The starting design is an antibody Fv that sits against a helix-turn-helix domain protein, mainly through its heavy-chain loops. All the structures and binding effects here come from a model that predicts structures, and none from a lab test.

Target: MRSDAFIHDLIDWIDNNIEGRLDLDTVSERAGYSKWHLQRMFKEHTGYPLGEYIRSQKLKKSADRLTTSNEPILNVAISLGFDSQQSFNRSFKRQFGKAPGAWRRSVVQQHSKSLQS

Starting design: VH: EVQLVESGGGLVQPGGSLRLSCAASGFLFRVFSMNWVRQAPGKGLEWVGEIKADMYNYTTHYAESVKGRFTISRDDSKNSLYLQMNSLKTEDTAVYYCARTDRHTDDYGLQSNSIGPWGQGTTVTVSS VL: DIVMTQTPLSLSVTPGQPASISCKSSQSLVNSNGKNLLNWVLQKPGQSPQRLIYEASKRDSGVPDRFSGSGSGTDFTLKISRVEAEDVGVYYCMQTLDLVTFGQGTKLEIK

Numbering runs sequentially along each chain, with no antibody scheme. In CDR-H1, heavy Leu28 rests on target Thr46, while heavy Arg30 salt-bridges target Asp15 and hydrogen-bonds to Tyr53. Heavy Val31 lies against target Tyr48 and Tyr53, and heavy Phe32 against target Gly47 and Tyr48.

In CDR-H2, heavy Met55 meets target Ser56 and has a backbone hydrogen bond to Gln95. Heavy Tyr56 leans on that glutamine and hydrogen-bonds to target Tyr48, and heavy Asn57 contacts target Trp103. In CDR-H3, heavy Arg103 lies on target Tyr48 and pairs with Glu52 near Arg55, while heavy Gln111 hydrogen-bonds to the same glutamate.

Each candidate is built on, and compared with, the best design so far, which I'll call the parent.

The first candidate changes heavy Gly26 to Ser, and its predicted affinity probably stays level with the parent's. The glycine has no stable contact, and serine only grazes target His45. Elsewhere, heavy Arg103 replaces heavy Tyr56 as a hydrogen-bond partner of target Tyr48 and loses its salt bridge to Glu52. The change is not kept.

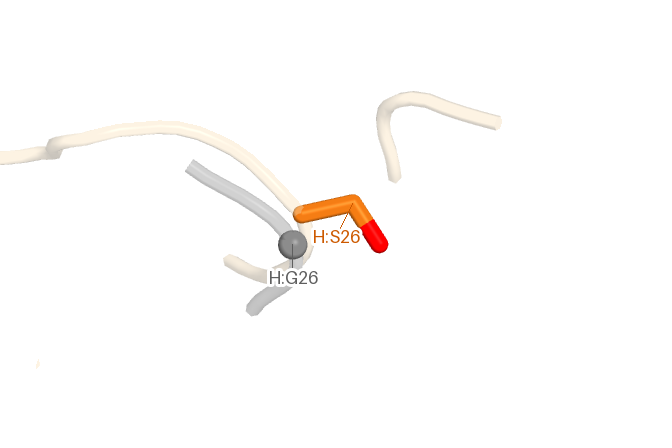
Heavy Gly26 to Ser, old side chain in gray and new in orange, with no target residue (blue in these close-ups) near enough to draw. These views use one predicted model apiece and draw its polar contacts as dashes; only those that persist from model to model count as bonds in the text.

Heavy Asn57 to Ser together with heavy Ser112 to Thr is computed to be about neutral. The shorter serine hardly reaches target Trp103, and heavy position 112 makes no lasting contact either way. Heavy Asp54 settles against target Lys60, but the heavy Tyr56 hydrogen bond and heavy Arg103 salt bridge disappear. The parent stays.

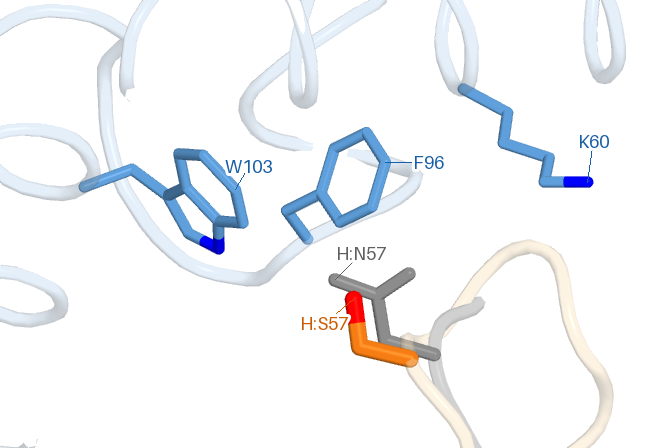
Heavy Asn57 to Ser beside target Lys60, Phe96 and Trp103.

Heavy Asp54 to Gln appears to have no real effect on modelled binding. Aspartate only skims target Lys60, and glutamine skims both Gln57 and Lys60. With so little contact in this pose, the negative charge probably has little to contribute. Aspartate is retained.

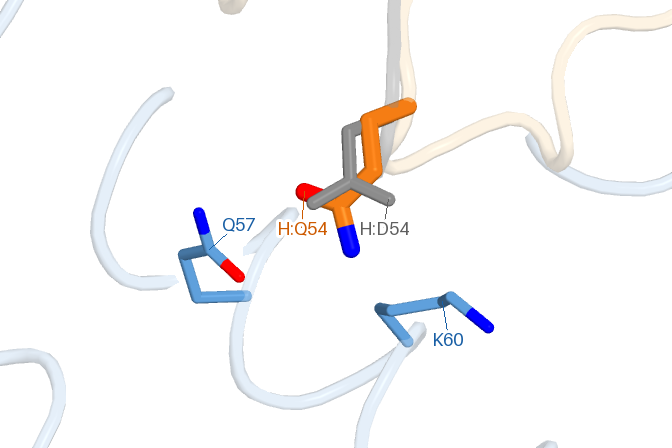
Heavy Asp54 to Gln with target Gln57 and Lys60.

The binder next takes heavy Phe32 to Leu and light Ser32 to Asn, and what follows is a predicted impairment. In the parent, the phenyl ring covers the target loop at Gly47 and Tyr48, while the light-chain serine just brushes target Arg94. The candidate cannot be placed reliably. Losing the ring is a plausible cause, but this pair doesn't separate the two changes. Both are dropped.

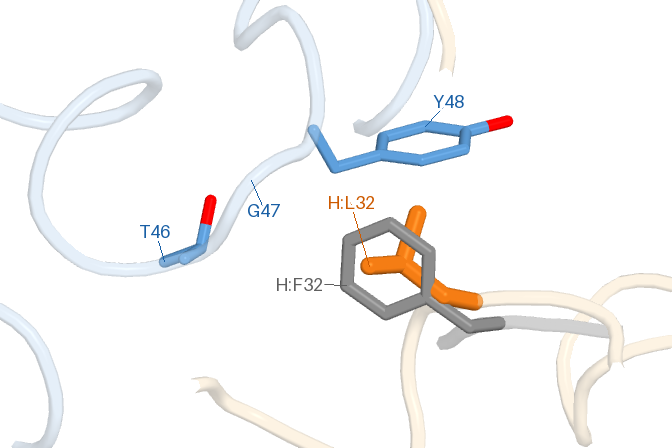
Heavy Phe32 to Leu near target Thr46, Gly47 and Tyr48.

The sequence containing heavy Leu28 to Val and heavy Met55 to Tyr is expected to bind more loosely. Its pose is uncertain, so I can only reason from the old contacts. Valine may fall short of target Thr46, or a rigid tyrosine may not fit where flexible methionine meets target Ser56 and Gln95. Neither goes forward.

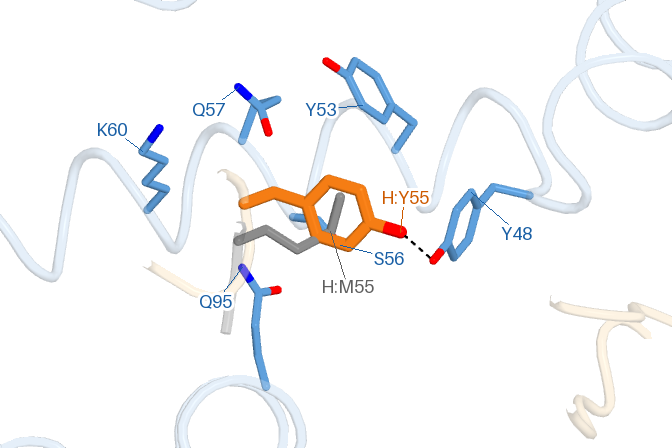
Heavy Met55 to Tyr among target residues including Tyr48, Ser56 and Gln95.

With heavy Phe32 to Tyr, computed affinity probably holds at the parent's level. The ring trades its seat on target Gly47 and Tyr48 for faint contact with His45 and Thr46. Heavy Arg30 gains a salt bridge to target Asp12, while heavy Val31 leaves target Tyr53 and heavy Tyr56 loses its hydrogen bond. These shifts may roughly cancel, and phenylalanine stays.

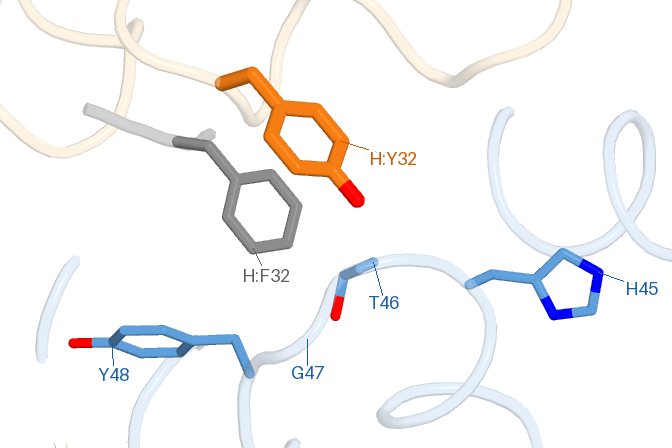
Heavy Phe32 to Tyr alongside target His45 through Tyr48.

Heavy Arg103 to Val is predicted to be favorable. Valine keeps the contact with target Tyr48, giving up the salt bridge to Glu52 but also removing a positive charge from beside target Arg55. My reading is that repulsion and the cost of ordering a long side chain offset that bridge, so a compact nonpolar residue does better. This candidate becomes the parent.

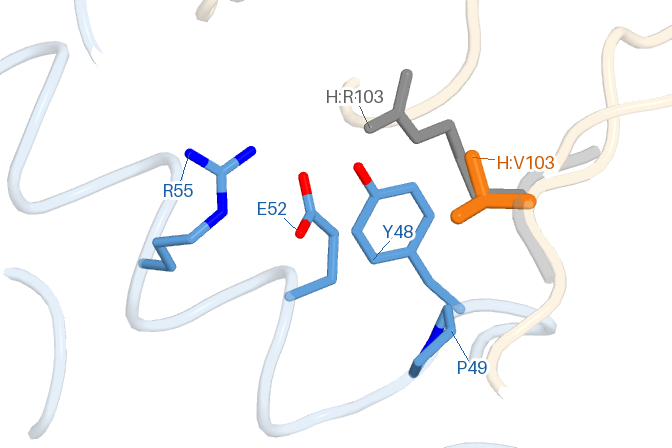
Heavy Arg103 to Val with target Tyr48, Pro49, Glu52 and Arg55.

Heavy Phe32 to Tyr combined with light Ser32 to Glu appears to impair modelled binding severely. The parent's ring sits on target Gly47 and Tyr48, its light Ser32 has no regular contact, and the candidate yields no dependable pose. Tyrosine alone is tolerated in the starting design, which casts suspicion on the glutamate, but the parent now differs and the contacts don't settle it. Both are discarded.

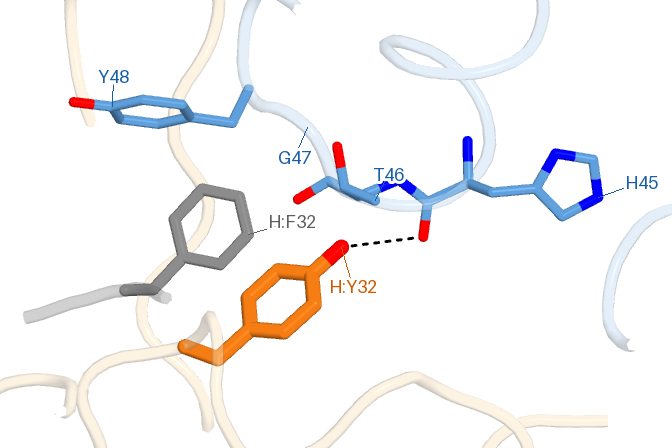
Heavy Phe32 to Tyr next to target His45, Thr46, Gly47 and Tyr48.

Changing only heavy Phe32 to Leu brings a large predicted loss of binding. With the ring gone from target Gly47 and Tyr48, the model finds no convincing placement. Leucine is hydrophobic too, so the position seems to need a broad, flat face, the kind that can lie along the exposed backbone of a glycine. The parent is unchanged.

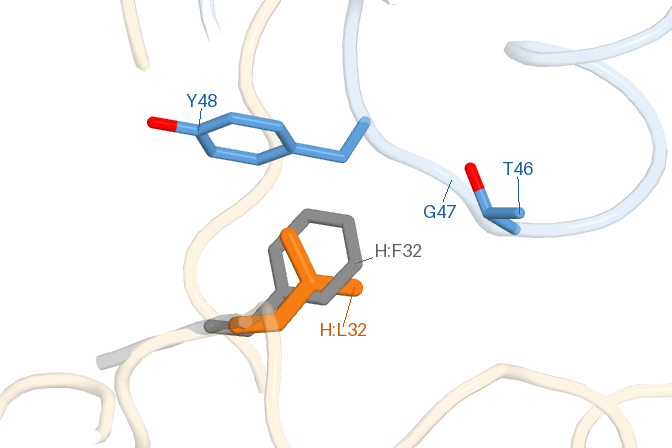
Heavy Phe32 to Leu with target Thr46, Gly47 and Tyr48.

The sequence carrying heavy Val103 to Ile is expected to bind about as tightly as the parent. The contact moves from target Tyr48 to Pro49, and heavy Tyr56 picks up a hydrogen bond to target Glu52. There seems to be room for an extra carbon but no reward for it, so valine remains.

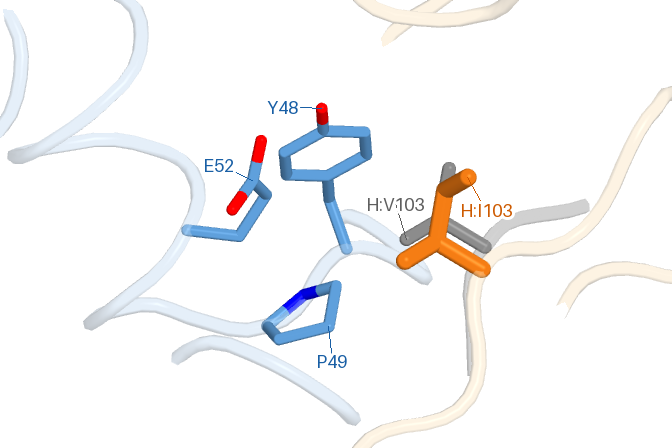
Heavy Val103 to Ile beside target Tyr48, Pro49 and Glu52.

For heavy Met55 to His plus heavy Tyr56 to Lys, predicted affinity probably sinks far below the parent's. The original pair fits against target Ser56 and Gln95, and the replacements give no trustworthy structure. Both are more polar and may be costly to bury, though I can't assign the damage to either. Neither is kept.

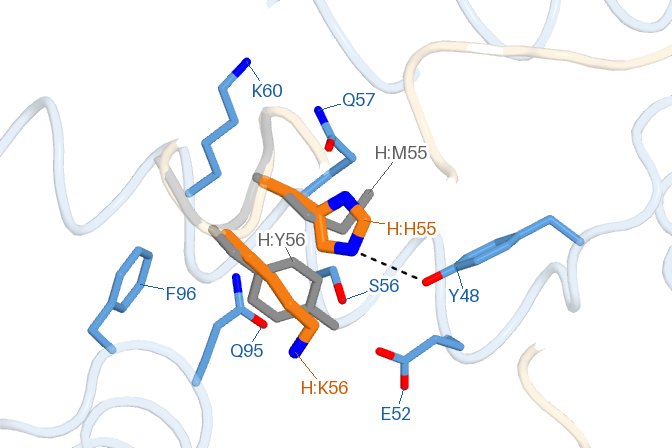
Heavy Met55 to His and Tyr56 to Lys amid target residues including Tyr48, Ser56 and Gln95.

Heavy Phe32 to Arg is computed to be unfavorable. It puts a flexible, charged side chain where the ring lies on target Gly47 and Tyr48, and the binding geometry becomes uncertain. That fits a preference for an aromatic residue here. The change is set aside.

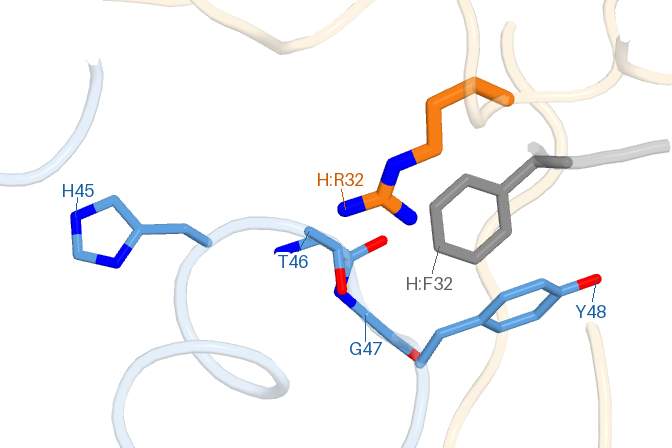
Heavy Phe32 to Arg near target His45 through Tyr48.

Heavy Val31 to Tyr appears to weaken predicted binding greatly. Valine nestles against target Tyr48 and Tyr53, and a much larger ring probably has no room there. The candidate has no reliable pose of its own, so crowding is only an inference. Valine stays.

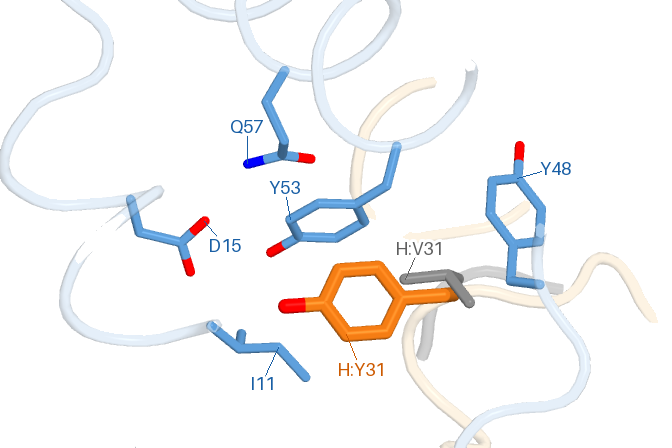
Heavy Val31 to Tyr, laid onto the parent's pose, with target Ile11, Asp15, Tyr48, Tyr53 and Gln57.

The next change is heavy Asn57 to Leu, and what follows is enhanced binding in the model. In this parent, asparagine only grazes target Phe96 and Trp103. Leucine presses against both and against target Lys60, while heavy Met55 gains contact with target Tyr48. Aromatic rings and a lysine's hydrocarbon stem make a greasy patch, which likely suits leucine better than asparagine or serine. This is the new parent.

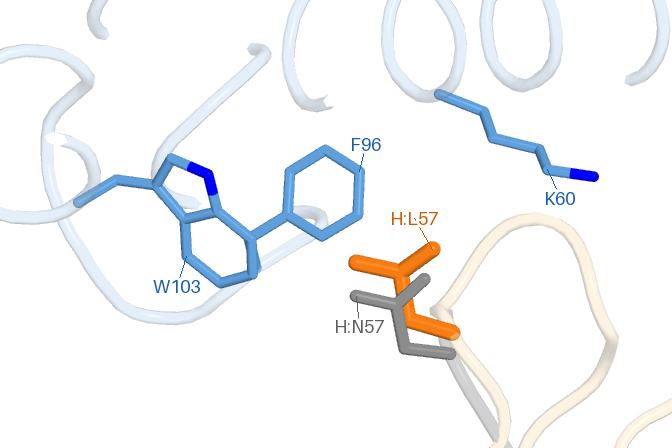
Heavy Asn57 to Leu with target Lys60, Phe96 and Trp103.

The sequence with heavy Leu28 to Pro and heavy Arg30 to Lys is predicted to bind much more tightly. Leucine's packing and backbone hydrogen bond with target Thr46 give way to proline resting on target Ile11. Lysine keeps the salt bridge to target Asp15, lacks arginine's hydrogen bond to Tyr53, and sits near the like charge of target Lys60.

The whole pose also shifts. Heavy Val31 adds target Ile11 and Thr46, heavy Phe32 moves from target Gly47 and Tyr48 onto Thr46, and heavy Val103 loses a backbone hydrogen bond to target Lys43. Proline may stiffen the loop and lysine may let it sit closer, but neither is tested alone. Both are carried forward.

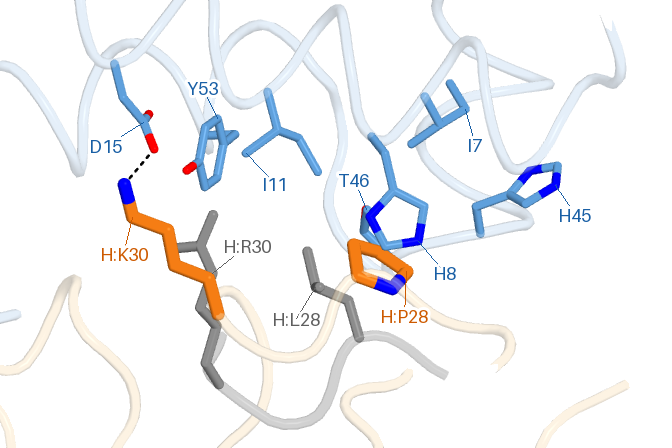
Heavy Leu28 to Pro and Arg30 to Lys with target residues including Ile11, Asp15, Thr46 and Tyr53.

The heavy Tyr56 to Gly candidate's computed affinity probably falls far below the parent's. Tyrosine hydrogen-bonds to target Tyr48 and leans on Gln95, whereas glycine holds on to nothing and may also loosen the loop. Heavy Lys30 reaches target Ile11 and is no longer close to Lys60, which apparently cannot compensate. Tyrosine is retained.

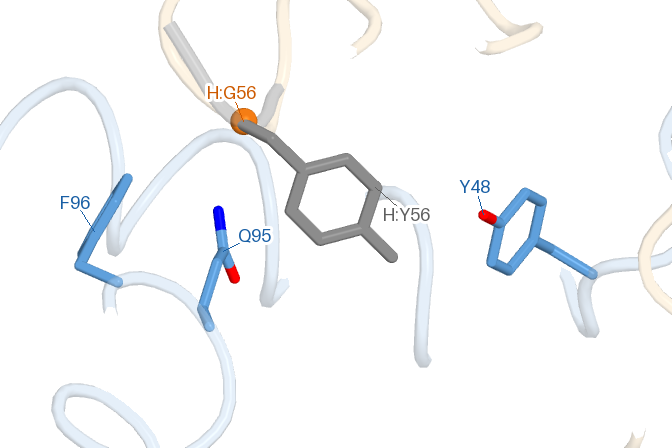
Heavy Tyr56 to Gly beside target Tyr48, Gln95 and Phe96.

Heavy Val103 to Phe comes out as unfavorable in the prediction. The ring still contacts target Tyr48, but heavy Val31 loses its own contact there and heavy Gln111 loses its hydrogen bond to target Glu52. Although heavy Lys30 again separates from target Lys60, the extra bulk seems to disturb more than it helps. The change is dropped.

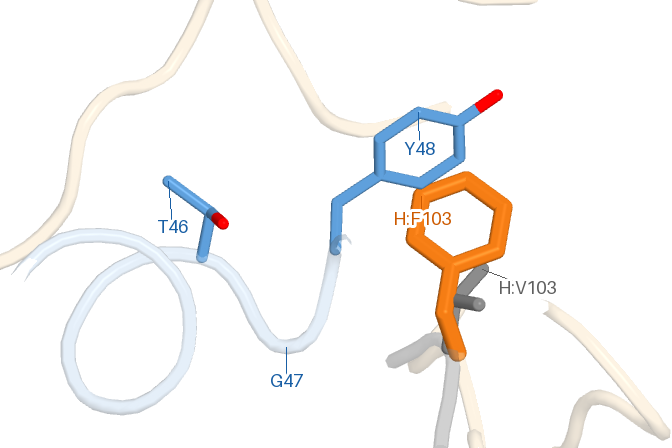
Heavy Val103 to Phe with target Thr46, Gly47 and Tyr48.

The best design overall carries heavy Leu28 to Pro, Arg30 to Lys, Asn57 to Leu and Arg103 to Val, with the light chain unchanged. Its interface is confidently modelled, and its predicted binding is far better than the starting design's.

Final design: VH: EVQLVESGGGLVQPGGSLRLSCAASGFPFKVFSMNWVRQAPGKGLEWVGEIKADMYLYTTHYAESVKGRFTISRDDSKNSLYLQMNSLKTEDTAVYYCARTDVHTDDYGLQSNSIGPWGQGTTVTVSS VL: DIVMTQTPLSLSVTPGQPASISCKSSQSLVNSNGKNLLNWVLQKPGQSPQRLIYEASKRDSGVPDRFSGSGSGTDFTLKISRVEAEDVGVYYCMQTLDLVTFGQGTKLEIK

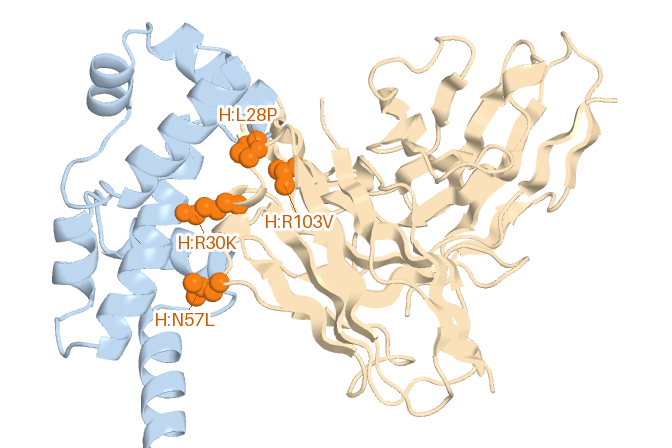
The whole final complex, target in pale blue and binder in pale orange, with side chains that differ from the start as orange spheres.

For this target, the predictions favor close nonpolar packing from the heavy chain. In CDR-H1, that means heavy Pro28 on target Ile11 together with heavy Lys30 on target Asp15. It also means a small heavy Val31 among target Ile11, Thr46, Tyr48 and Tyr53, and an aromatic ring at heavy position 32.

In CDR-H2, they favor keeping heavy Met55 and Tyr56 against target Tyr48 and Gln95, with leucine at heavy position 57 for the target's Lys60, Phe96 and Trp103 patch. In CDR-H3, heavy position 103 does best with a compact branched residue, valine or isoleucine. Polar support comes from heavy Asp54 with target Gln57 and Lys60, heavy Thr105 with target Lys43 and Gly47, and heavy Gln111 with target Glu52, though none of these is varied in the final pose.

The predictions argue against a bulky ring at heavy positions 31 or 103, arginine at 32 or 103, leucine at 32, stripping the side chain from 56, and making 55 and 56 more polar together.